# A nanobody against a YdhG-like domain-containing protein

The target, a YdhG-like domain-containing protein from Actinomycetes, had the sequence: MAQNPTVEEFLATLDHPRADDVRRLRAAIMASNADLTEHVKWKAPSFCARGVDRVTFRLFPEDHLQLVFHRGAKPQETAGFAFGDDTGLLRWADTDRAVLTLGDSADVAAKQDAIVALVERWVRV

The starting binder, a 115-residue nanobody, had the sequence: QLQLVESGGGLVQAGGSMRLSCAASRNIGDYASGWHRQAPGKQRELVAKIFEEATYYADSVKGRFTISRDNTKNTVYLQMNSLKVEDTAVYYCAAQRPSGRPYYWGQGTQVTVSS

Predicted structure:
Amino acid sequence: MAQNPTVEEFLATLDHPRADDVRRLRAAIMASNADLTEHVKWKAPSFCARGVDRVTFRLFPEDHLQLVFHRGAKPQETAGFAFGDDTGLLRWADTDRAVLTLGDSADVAAKQDAIVALVERWVRV
Amino acid sequence: QLQLVESGGGLVQAGGSMRLSCAASRNIGDYASGWHRQAPGKQRELVAKIFEEATYYADSVKGRFTISRDNTKNTVYLQMNSLKVEDTAVYYCAAQRPSGRPYYWGQGTQVTVSS
């Protein structure tokens, strides 16, 4: 019955021990060179390129802080798909789906620039 | 609708400084705002962007350019120092709501850096 909240509305009521880190990462990603929009999907902020969800927070269950790198719900051509992760931050769950896991706030701060750079490259493929 | 008007462009010698201003017709504090540039024969590129407390700079301008915002004046600034001939371009102010498209664009202001 309730309308899907905006990301801003979602964050305003988010009860998560790392809510400040989520807000910082969201701002950094939206400030980046990627041409992104945002909405709430699967109870988390999700970043879209050309109308397709590409990077989505995973905040639950527990108090997880992860970013899921994906190419949307629709199957994409995966033959010959490759993405060079020179950071080592991505753990691949499938050919074109990866998870980046973050620890404490110091870990988030240390990785923020690398994450933004990964997102910028990722949303182009 | 949101209107963006750039000012401050012109001719400057290499090594010089210049500040661009972008006046918005209303509050843009909740927008992602920034500066793009387009040199002759090239694609428009993002130069700098600000959203909430986060900033981004293209590698070619890091350490030389600074974006800032004064929300009480609905104005976004680009301070450009140590200018190079390669910085010659039309500079466009842009603003985008996080949830939607399109970007709002200014008319552009020419910046010409002479050697």
């Amino acid at each position: 019955m309730a309308q899907n909240p905006t990301v801003e509305e979602f964050l305003a009521t988010l009860d998560h021990p790392r809510a400040d880190d989520v807000r910082r990462l969201r701002a950094a990603i939206m400030a980046s060179n990627a041409d992104l929009t945002e909405h709430v999907k699967w109870k988390a902020p999700s970043f879209c390129a050309r109308g397709v969800d590409r990077v989505t927070f995973r905040l639950f269950p527990e108090d997880h802080l992860q970013l899921v790198f994906h190419r949307g719900a629709k199957p994409q051509e995966t033959a010959g798909f490759a993405f060079g992760d020179d950071t080592g931050l991505l753990r691949w769950a499938d050919t074109d789906r990866a998870v980046l896991t973050l620890g404490d706030s110091a870990d988030v701060a240390a990785k923020q620039d690398a994450i933004v750079a990964l997102v910028e490259r990722w949303v182009r493929v | 609708q949101l209107q963006l008007v750039e000012s401050g462009g012109g001719l400057v010698q290499a090594g010089g400084s210049m500040r661009l201003s972008c006046a918005a017709s209303r509050n843009i504090g909740d927008y992602a705002s920034g500066w793009h540039r387009q040199a002759p024969g090239k694609q428009r590129e993002l130069v700098a962007k600000i959203f909430e407390e986060a900033t981004y700079y293209a590698d070619s301008v890091k350490g030389r350019f600074t974006i800032s915002r004064d929300n009480t004046k609905n104005t976004v600034y680009l301070q450009m120092n140590s200018l190079k001939v390669e910085d010659t371009a039309v500079y466009y102010c842009a603003a985008q709501r996080p949830s939607g498209r399109p970007y709002y664009w200014g008319q552009g202001t020419q910046v010409t850096v002479s050697s």

The site ran from a target helix bearing Arg26, Ala27, Ala28, Met30 and Ala31, through a loop spanning Ser32 to Leu36, to a strand carrying Thr37 and Glu38. Numbering is sequential along each chain and follows no antibody scheme. All structures and binding outcomes here are computed predictions, with no experiment behind them.

In the binder's CDR2, Phe51, Glu52 and Ala54 lay against the helix, with Glu52 salt-bridged to target Arg26. Binder Lys49 hydrogen-bonded to the backbone of target Met30 and Ser32, while binder Tyr56 and framework Leu46 met the loop. From CDR3, Pro98 reached target Glu38. Each mutant was made by editing the best binder so far, called the working design.

## Ser99→Asp + Tyr103→Pro

The predicted effect of Ser99→Asp + Tyr103→Pro on binding was neutral. In CDR3, aspartate grazed target Thr37 and Glu38 just as serine had, and proline gave up the tyrosine's marginal contact with target Asp35. Elsewhere, binder Tyr56 gained a hydrogen bond to target Asn33. Neither edited position appeared to have much to lose, and the edits were not kept.

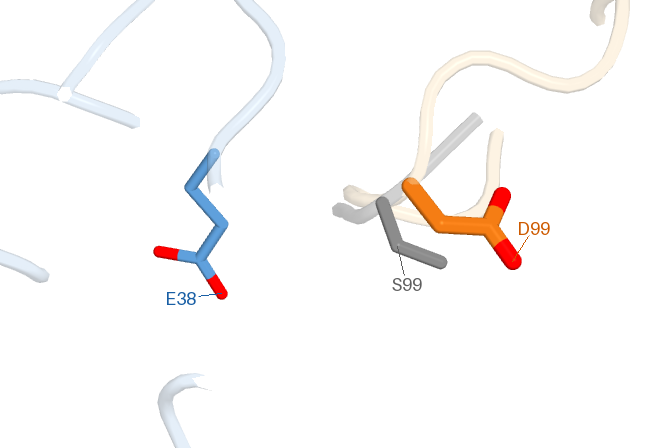
Ser99→Asp near target Glu38, with the old side chain gray, the new one orange and the target blue. The close-ups each come from a single predicted structure, whose polar contacts are dashed; the text counts only contacts that most of the models share.

## Glu52→Leu + Pro98→Met

Consider Glu52→Leu + Pro98→Met, which was predicted to hurt binding badly. Leucine could not reproduce the glutamate's salt bridge to target Arg26, and flexible methionine replaced a rigid proline that had rested on target Glu38 and shared a backbone hydrogen bond with it. The mutant could not be placed reliably on the target, so the damage could not be traced to either edit. Both were dropped.

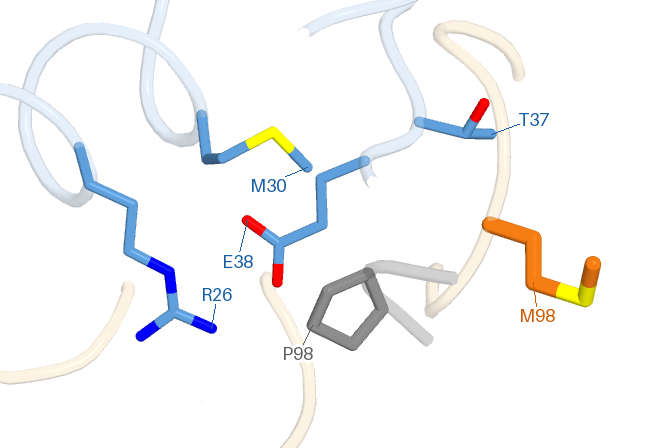
Pro98→Met, overlaid on the earlier pose, with target Arg26, Met30, Thr37 and Glu38.

## Phe51→Tyr + Pro98→Lys

With Phe51→Tyr + Pro98→Lys, predicted binding fell sharply. Binder Phe51 had covered target Arg26, Ala27, Met30 and Ala31, a largely nonpolar patch where an added hydroxyl might be costly to bury. Lysine removed the proline ring beside target Glu38. No dependable complex emerged to test either explanation, and the working design stood.

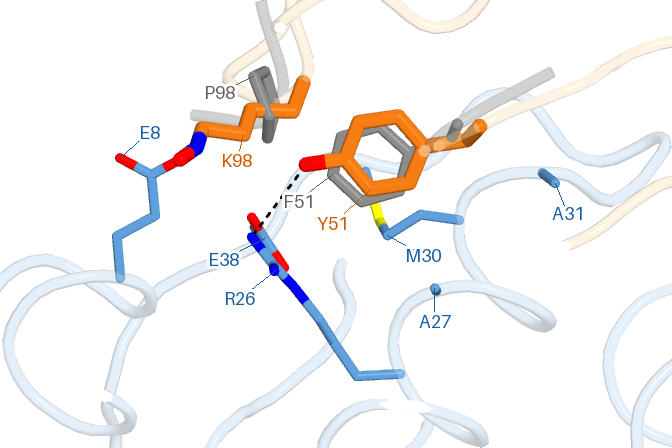
Phe51→Tyr + Pro98→Lys with target Glu8, Arg26, Ala27, Met30, Ala31 and Glu38.

## Phe51→Tyr + Pro98→Tyr

The mutant Phe51→Tyr + Pro98→Tyr was classed, by prediction, as strongly affinity-reducing. This time a bulky aromatic replaced the proline next to target Glu38, and the binding mode was again uncertain. Because this mutant and the previous one each added the hydroxyl and removed the proline, the two causes remained entangled. The pair was discarded.

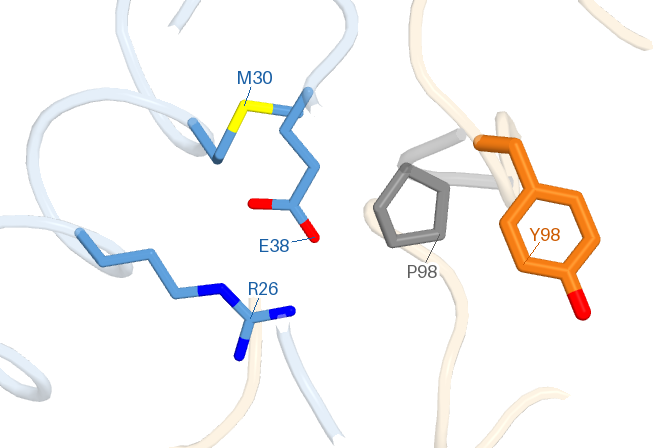
Pro98→Tyr, overlaid on the earlier pose, with target Arg26, Met30 and Glu38.

## Arg101→Asn

The computed effect of Arg101→Asn on binding was favorable. A long, positive CDR3 side chain became short and neutral, but neither residue held a lasting contact with the target, so the contacts did not explain the gain. Asn101 entered the working design.

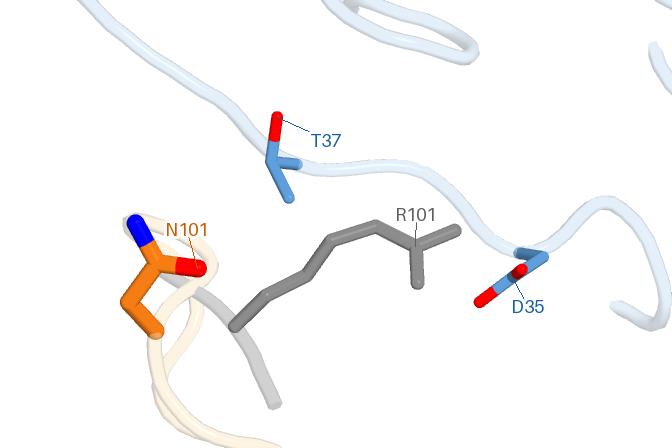
Arg101→Asn with target Asp35 and Thr37.

## Ala54→Val + Thr55→Lys

Next came Ala54→Val + Thr55→Lys, which greatly harmed modelled binding. Binder Ala54 had sat against target Ala27 and Ala28, and valine reached target Ala31 as well. Lysine lost the threonine's faint touch on that same residue. These small shifts did not account for so large a loss, although a branched side chain may have fitted poorly so near the helix. Neither edit was retained.

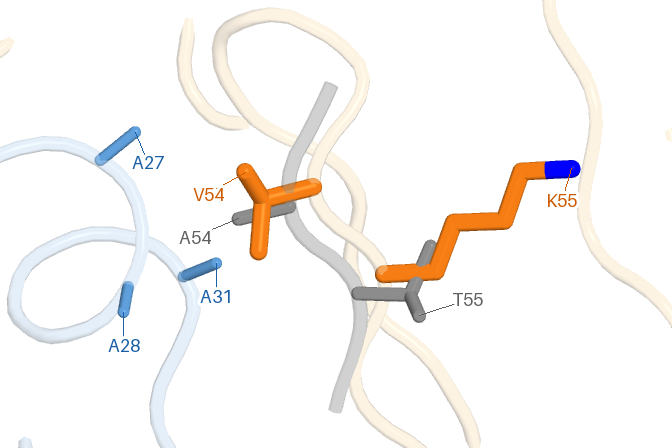
Ala54→Val + Thr55→Lys with target Ala27, Ala28 and Ala31.

## Pro98→Arg

With Pro98→Arg, expected binding dropped steeply. Arginine preserved the backbone hydrogen bond to target Glu38 and added salt bridges to target Glu8 and Glu38. Binder Lys49 and Gln96 also gained hydrogen bonds to the target backbone. However, the new positive charge lay close to target Arg26, and binder Glu52 lost its packing on target Ala27.

Repulsion may have contributed, but loss of proline's compact, backbone-restraining ring would better fit all the replacements tried here, charged or not. Despite its added contacts, the mutant was rejected.

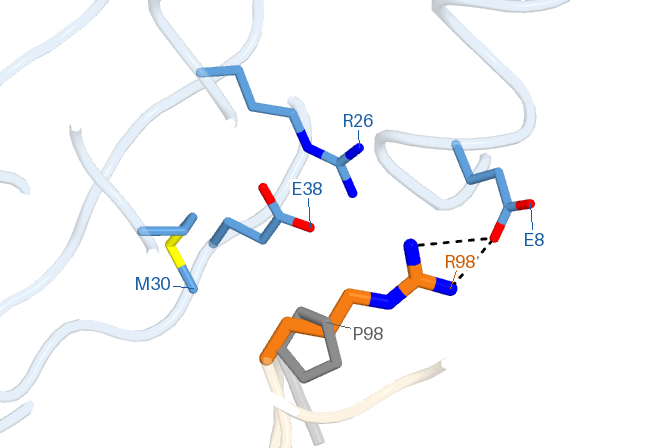
Pro98→Arg with target Glu8, Arg26, Met30 and Glu38.

## Glu52→Tyr + Ala54→Arg

Prediction classed Glu52→Tyr + Ala54→Arg as severely affinity-reducing. The edits removed the acid paired with target Arg26 and put a long cation where a methyl group had met target Ala27 and Ala28. Crowding or repulsion at this arginine-bearing helix was plausible, but the modelled placement was too doubtful to show it. The working design was unchanged.

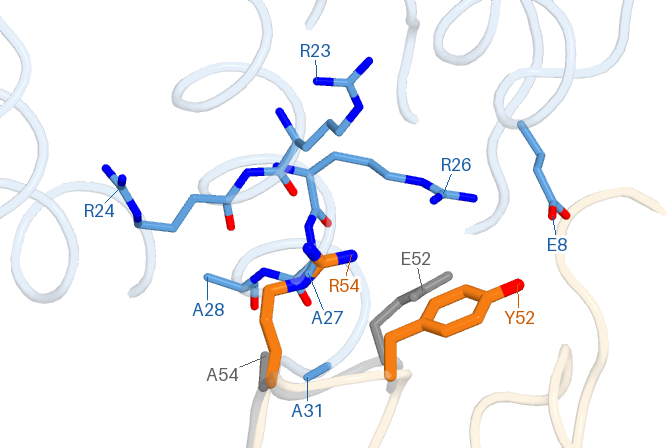
Glu52→Tyr + Ala54→Arg, overlaid on the earlier pose, with target Glu8, Arg23, Arg24, Arg26, Ala27 and Ala28.

## Tyr56→His + Pro98→His

The predicted effect of Tyr56→His + Pro98→His was highly detrimental. Binder Tyr56 had lain across target Ser32 and Asn33, hydrogen-bonding to the latter, and binder Pro98 had held target Glu38. No convincing arrangement was found with the histidines, and they were set aside. Given the result of Pro98→Arg, losing the proline might have been enough.

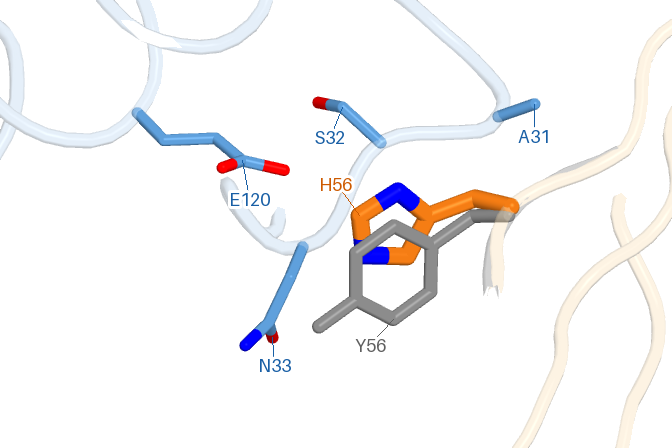
Tyr56→His, overlaid on the earlier pose, with target Ala31, Ser32, Asn33 and Glu120.

## Lys49→Val

Consider Lys49→Val, which was expected to weaken binding greatly. The lysine had stretched past target Ala31 to hydrogen-bond with the backbone of target Met30 and Ser32. Carbonyls exposed at the end of a helix suit an ammonium group, and valine has neither the reach nor a side-chain donor. That loss probably explained why no reliable complex was obtained. Lysine stayed.

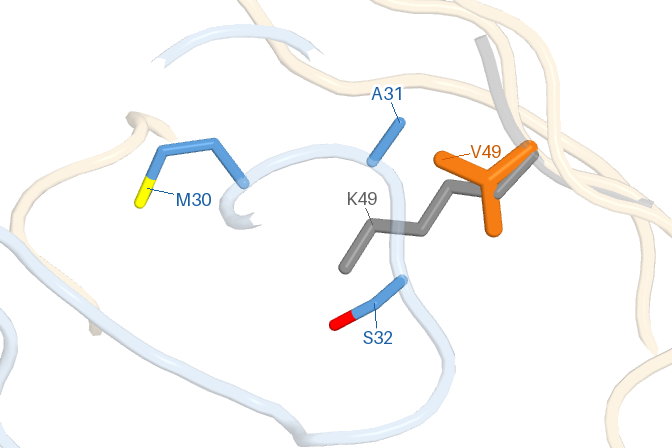
Lys49→Val, overlaid on the earlier pose, with target Met30, Ala31 and Ser32.

## Phe51→Ile + Ala54→Gly

With Phe51→Ile + Ala54→Gly, computed binding went far down. Both edits took nonpolar surface away from the target helix: the broad ring over Arg26, Ala27, Met30 and Ala31, and the methyl against Ala27 and Ala28. Glycine may also have loosened CDR2. The mutant's position on the target was unresolved, the edits' shares were unknown, and neither was carried forward.

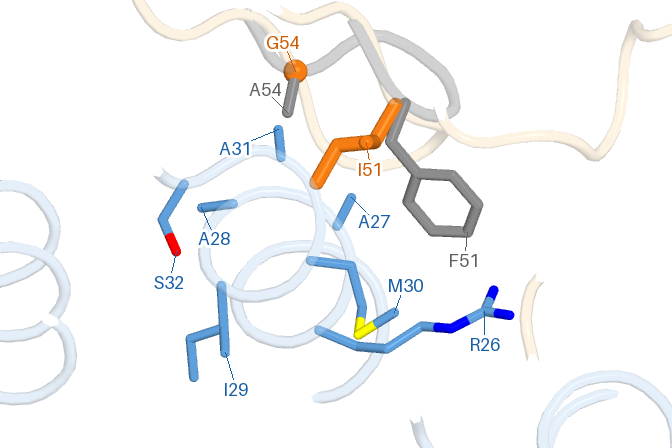
Phe51→Ile + Ala54→Gly, overlaid on the earlier pose, with target Arg26 through Ser32.

## Ala32→Ile + Gln96→Arg

The mutant Ala32→Ile + Gln96→Arg was predicted to be affinity-enhancing. In the binder's CDR1, alanine had only brushed target Met30, whereas the larger isoleucine packed against it. In CDR3, glutamine had skimmed target Asp35, Leu36 and Thr37, whereas arginine formed a salt bridge with Asp35 and a hydrogen bond to the Leu36 backbone.

Binder Tyr103 also gained a hydrogen bond to target Asp35, while binder Lys49 lost its bond to target Met30. Each edit turned a glancing contact into a chemically matched one, so either or both could have helped. Both joined the working design.

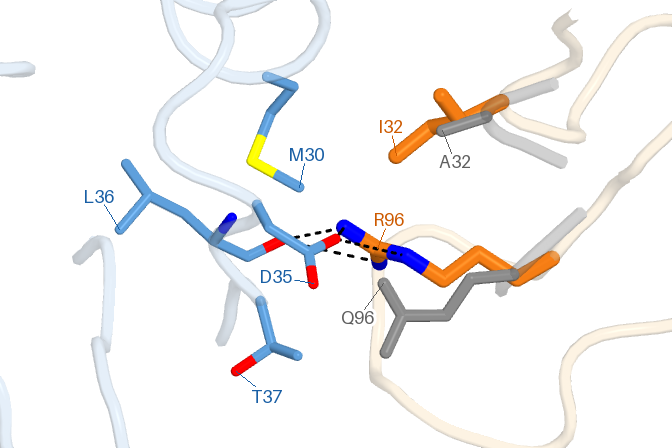
Ala32→Ile + Gln96→Arg with target Met30, Asp35, Leu36 and Thr37.

## Tyr56→Leu

The modelled effect of Tyr56→Leu on binding was neutral. Leucine still covered target Ser32 and Asn33 without the hydrogen bond to Asn33, suggesting that the hydroxyl was dispensable. Binder Leu46 and Phe51 lost contact with target Asn33 and Ala31, respectively, while binder Asp30 no longer sat near the like charge of target Glu8. Tyrosine was retained.

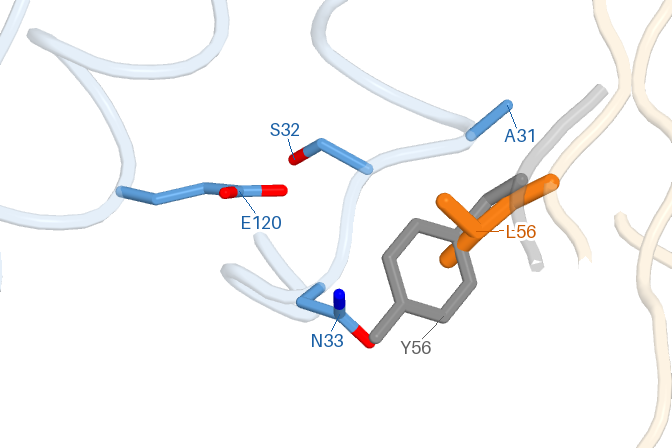
Tyr56→Leu with target Ala31, Ser32, Asn33 and Glu120.

## Glu52→Tyr + Gly100→Ala

Next came Glu52→Tyr + Gly100→Ala, which helped predicted binding. Tyrosine gave up the glutamate's contacts with target Arg26 and Ala27, and instead lay against target Glu8 and hydrogen-bonded to it. Alanine, like glycine, only grazed target Thr37. Binder Lys49 gained a salt bridge to target Asp35, binder Asp30 was no longer close to target Glu8, and binder Phe51 lost contact with target Ala31.

The contacts pointed toward the tyrosine, although no mutant isolated it. Its acceptance here also suggested that Ala54→Arg had been the liability in the earlier pairing. Tyr52 and Ala100 were both adopted.

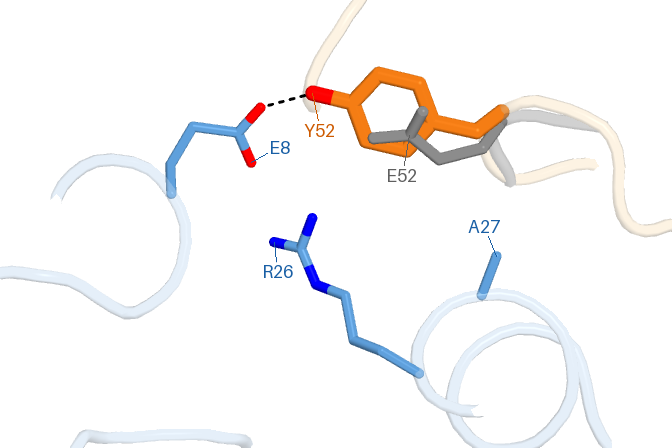
Glu52→Tyr with target Glu8, Arg26 and Ala27.

## Asn101→Ser + Tyr103→Pro

With Asn101→Ser + Tyr103→Pro, predicted binding stayed about level. Serine touched target Thr37 as lightly as asparagine now did. Proline abandoned the tyrosine's packing and hydrogen bond at target Asp35, and binder Lys49 lost its salt bridge there. Those contacts seemed expendable, perhaps because binder Arg96 still engaged the carboxylate. The edits were not taken up.

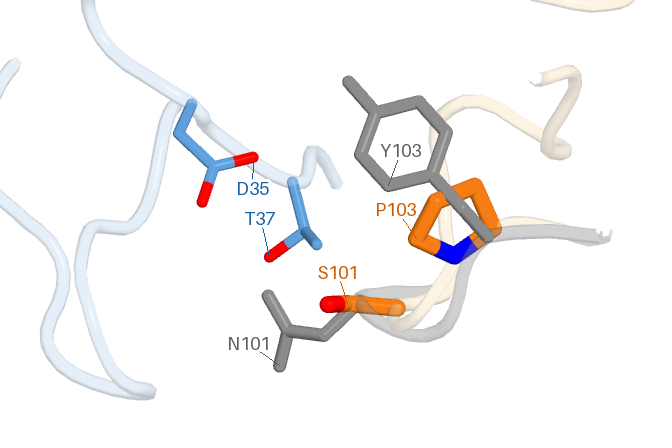
Asn101→Ser + Tyr103→Pro with target Asp35 and Thr37.

## Ala100→Ser + Pro102→Asp

Prediction classed Ala100→Ser + Pro102→Asp as affinity-neutral. Binder position 100 remained at the fringe of target Thr37, and position 102 had no persistent partner before or after. A new hydrogen bond from binder Asn101 to the backbone of target Asp35 brought no evident net benefit, and the working design stood.

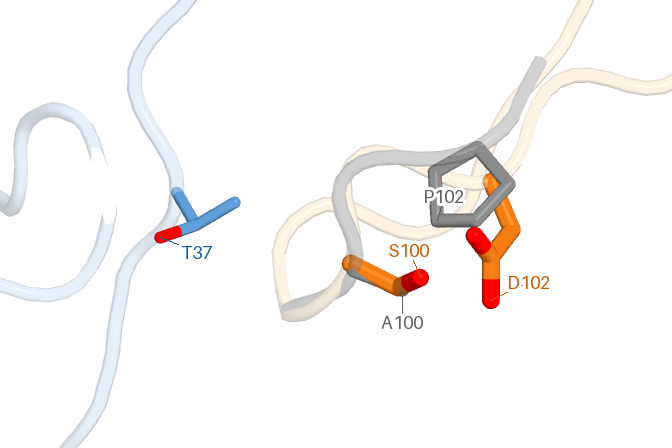
Ala100→Ser + Pro102→Asp with target Thr37.

## Ser99→Asp

The expected effect of Ser99→Asp alone on binding was neutral. Serine had made only slight contact with target Thr37 and Glu38, and aspartate added an equally slight one with target Thr6. The position was probably too peripheral for the charge to matter, and serine was kept.

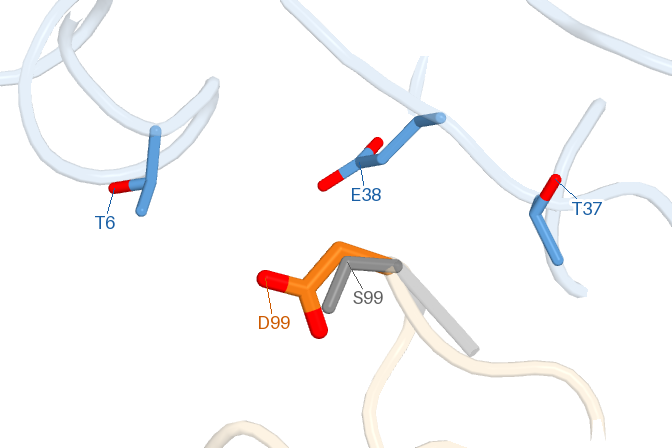
Ser99→Asp with target Thr6, Thr37 and Glu38.

## The resulting design

The best design carried Ala32→Ile + Glu52→Tyr + Gln96→Arg + Gly100→Ala + Arg101→Asn. It was predicted to bind far better than the starting nanobody, and its interface was modelled with confidence.

Its sequence was: QLQLVESGGGLVQAGGSMRLSCAASRNIGDYISGWHRQAPGKQRELVAKIFYEATYYADSVKGRFTISRDNTKNTVYLQMNSLKVEDTAVYYCAARRPSANPYYWGQGTQVTVSS

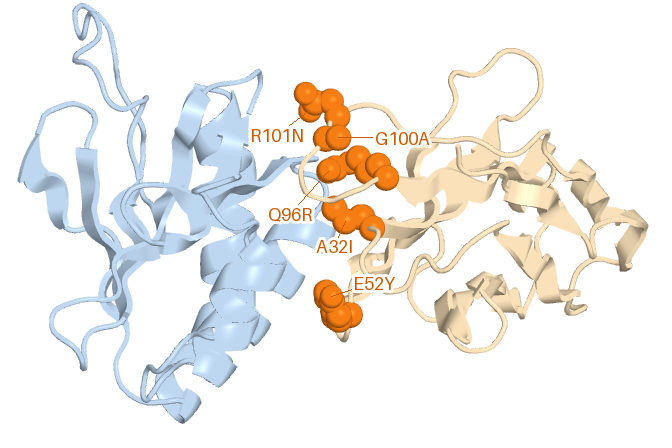
The whole final complex, with the target pale blue, the binder pale orange and side chains that differ from the start as orange spheres.

## What this target wants from a binder

On the target helix, the predictions favored close nonpolar cover from the binder: phenylalanine at 51, a small alanine at 54, and isoleucine at 32 against target Met30. At the adjoining loop they favored long, positive donors, with binder Lys49 and Arg96 each reaching both target Asp35 and the nearby backbone. Binder Pro98 against target Glu38 and binder Tyr52 against target Glu8 completed the core, though Ile32, Tyr52 and Arg96 were supported only as members of pairs.

Binder position 56 accepted leucine as well as tyrosine, and positions 99 to 103 tolerated several changes, with asparagine preferred to arginine at 101. The predictions argued most directly against shortening Lys49 to valine and against replacing Pro98, even in exchange for salt bridges. On the weaker evidence of paired edits, they also favored leaving Phe51 intact and avoiding anything larger or smaller than alanine at 54.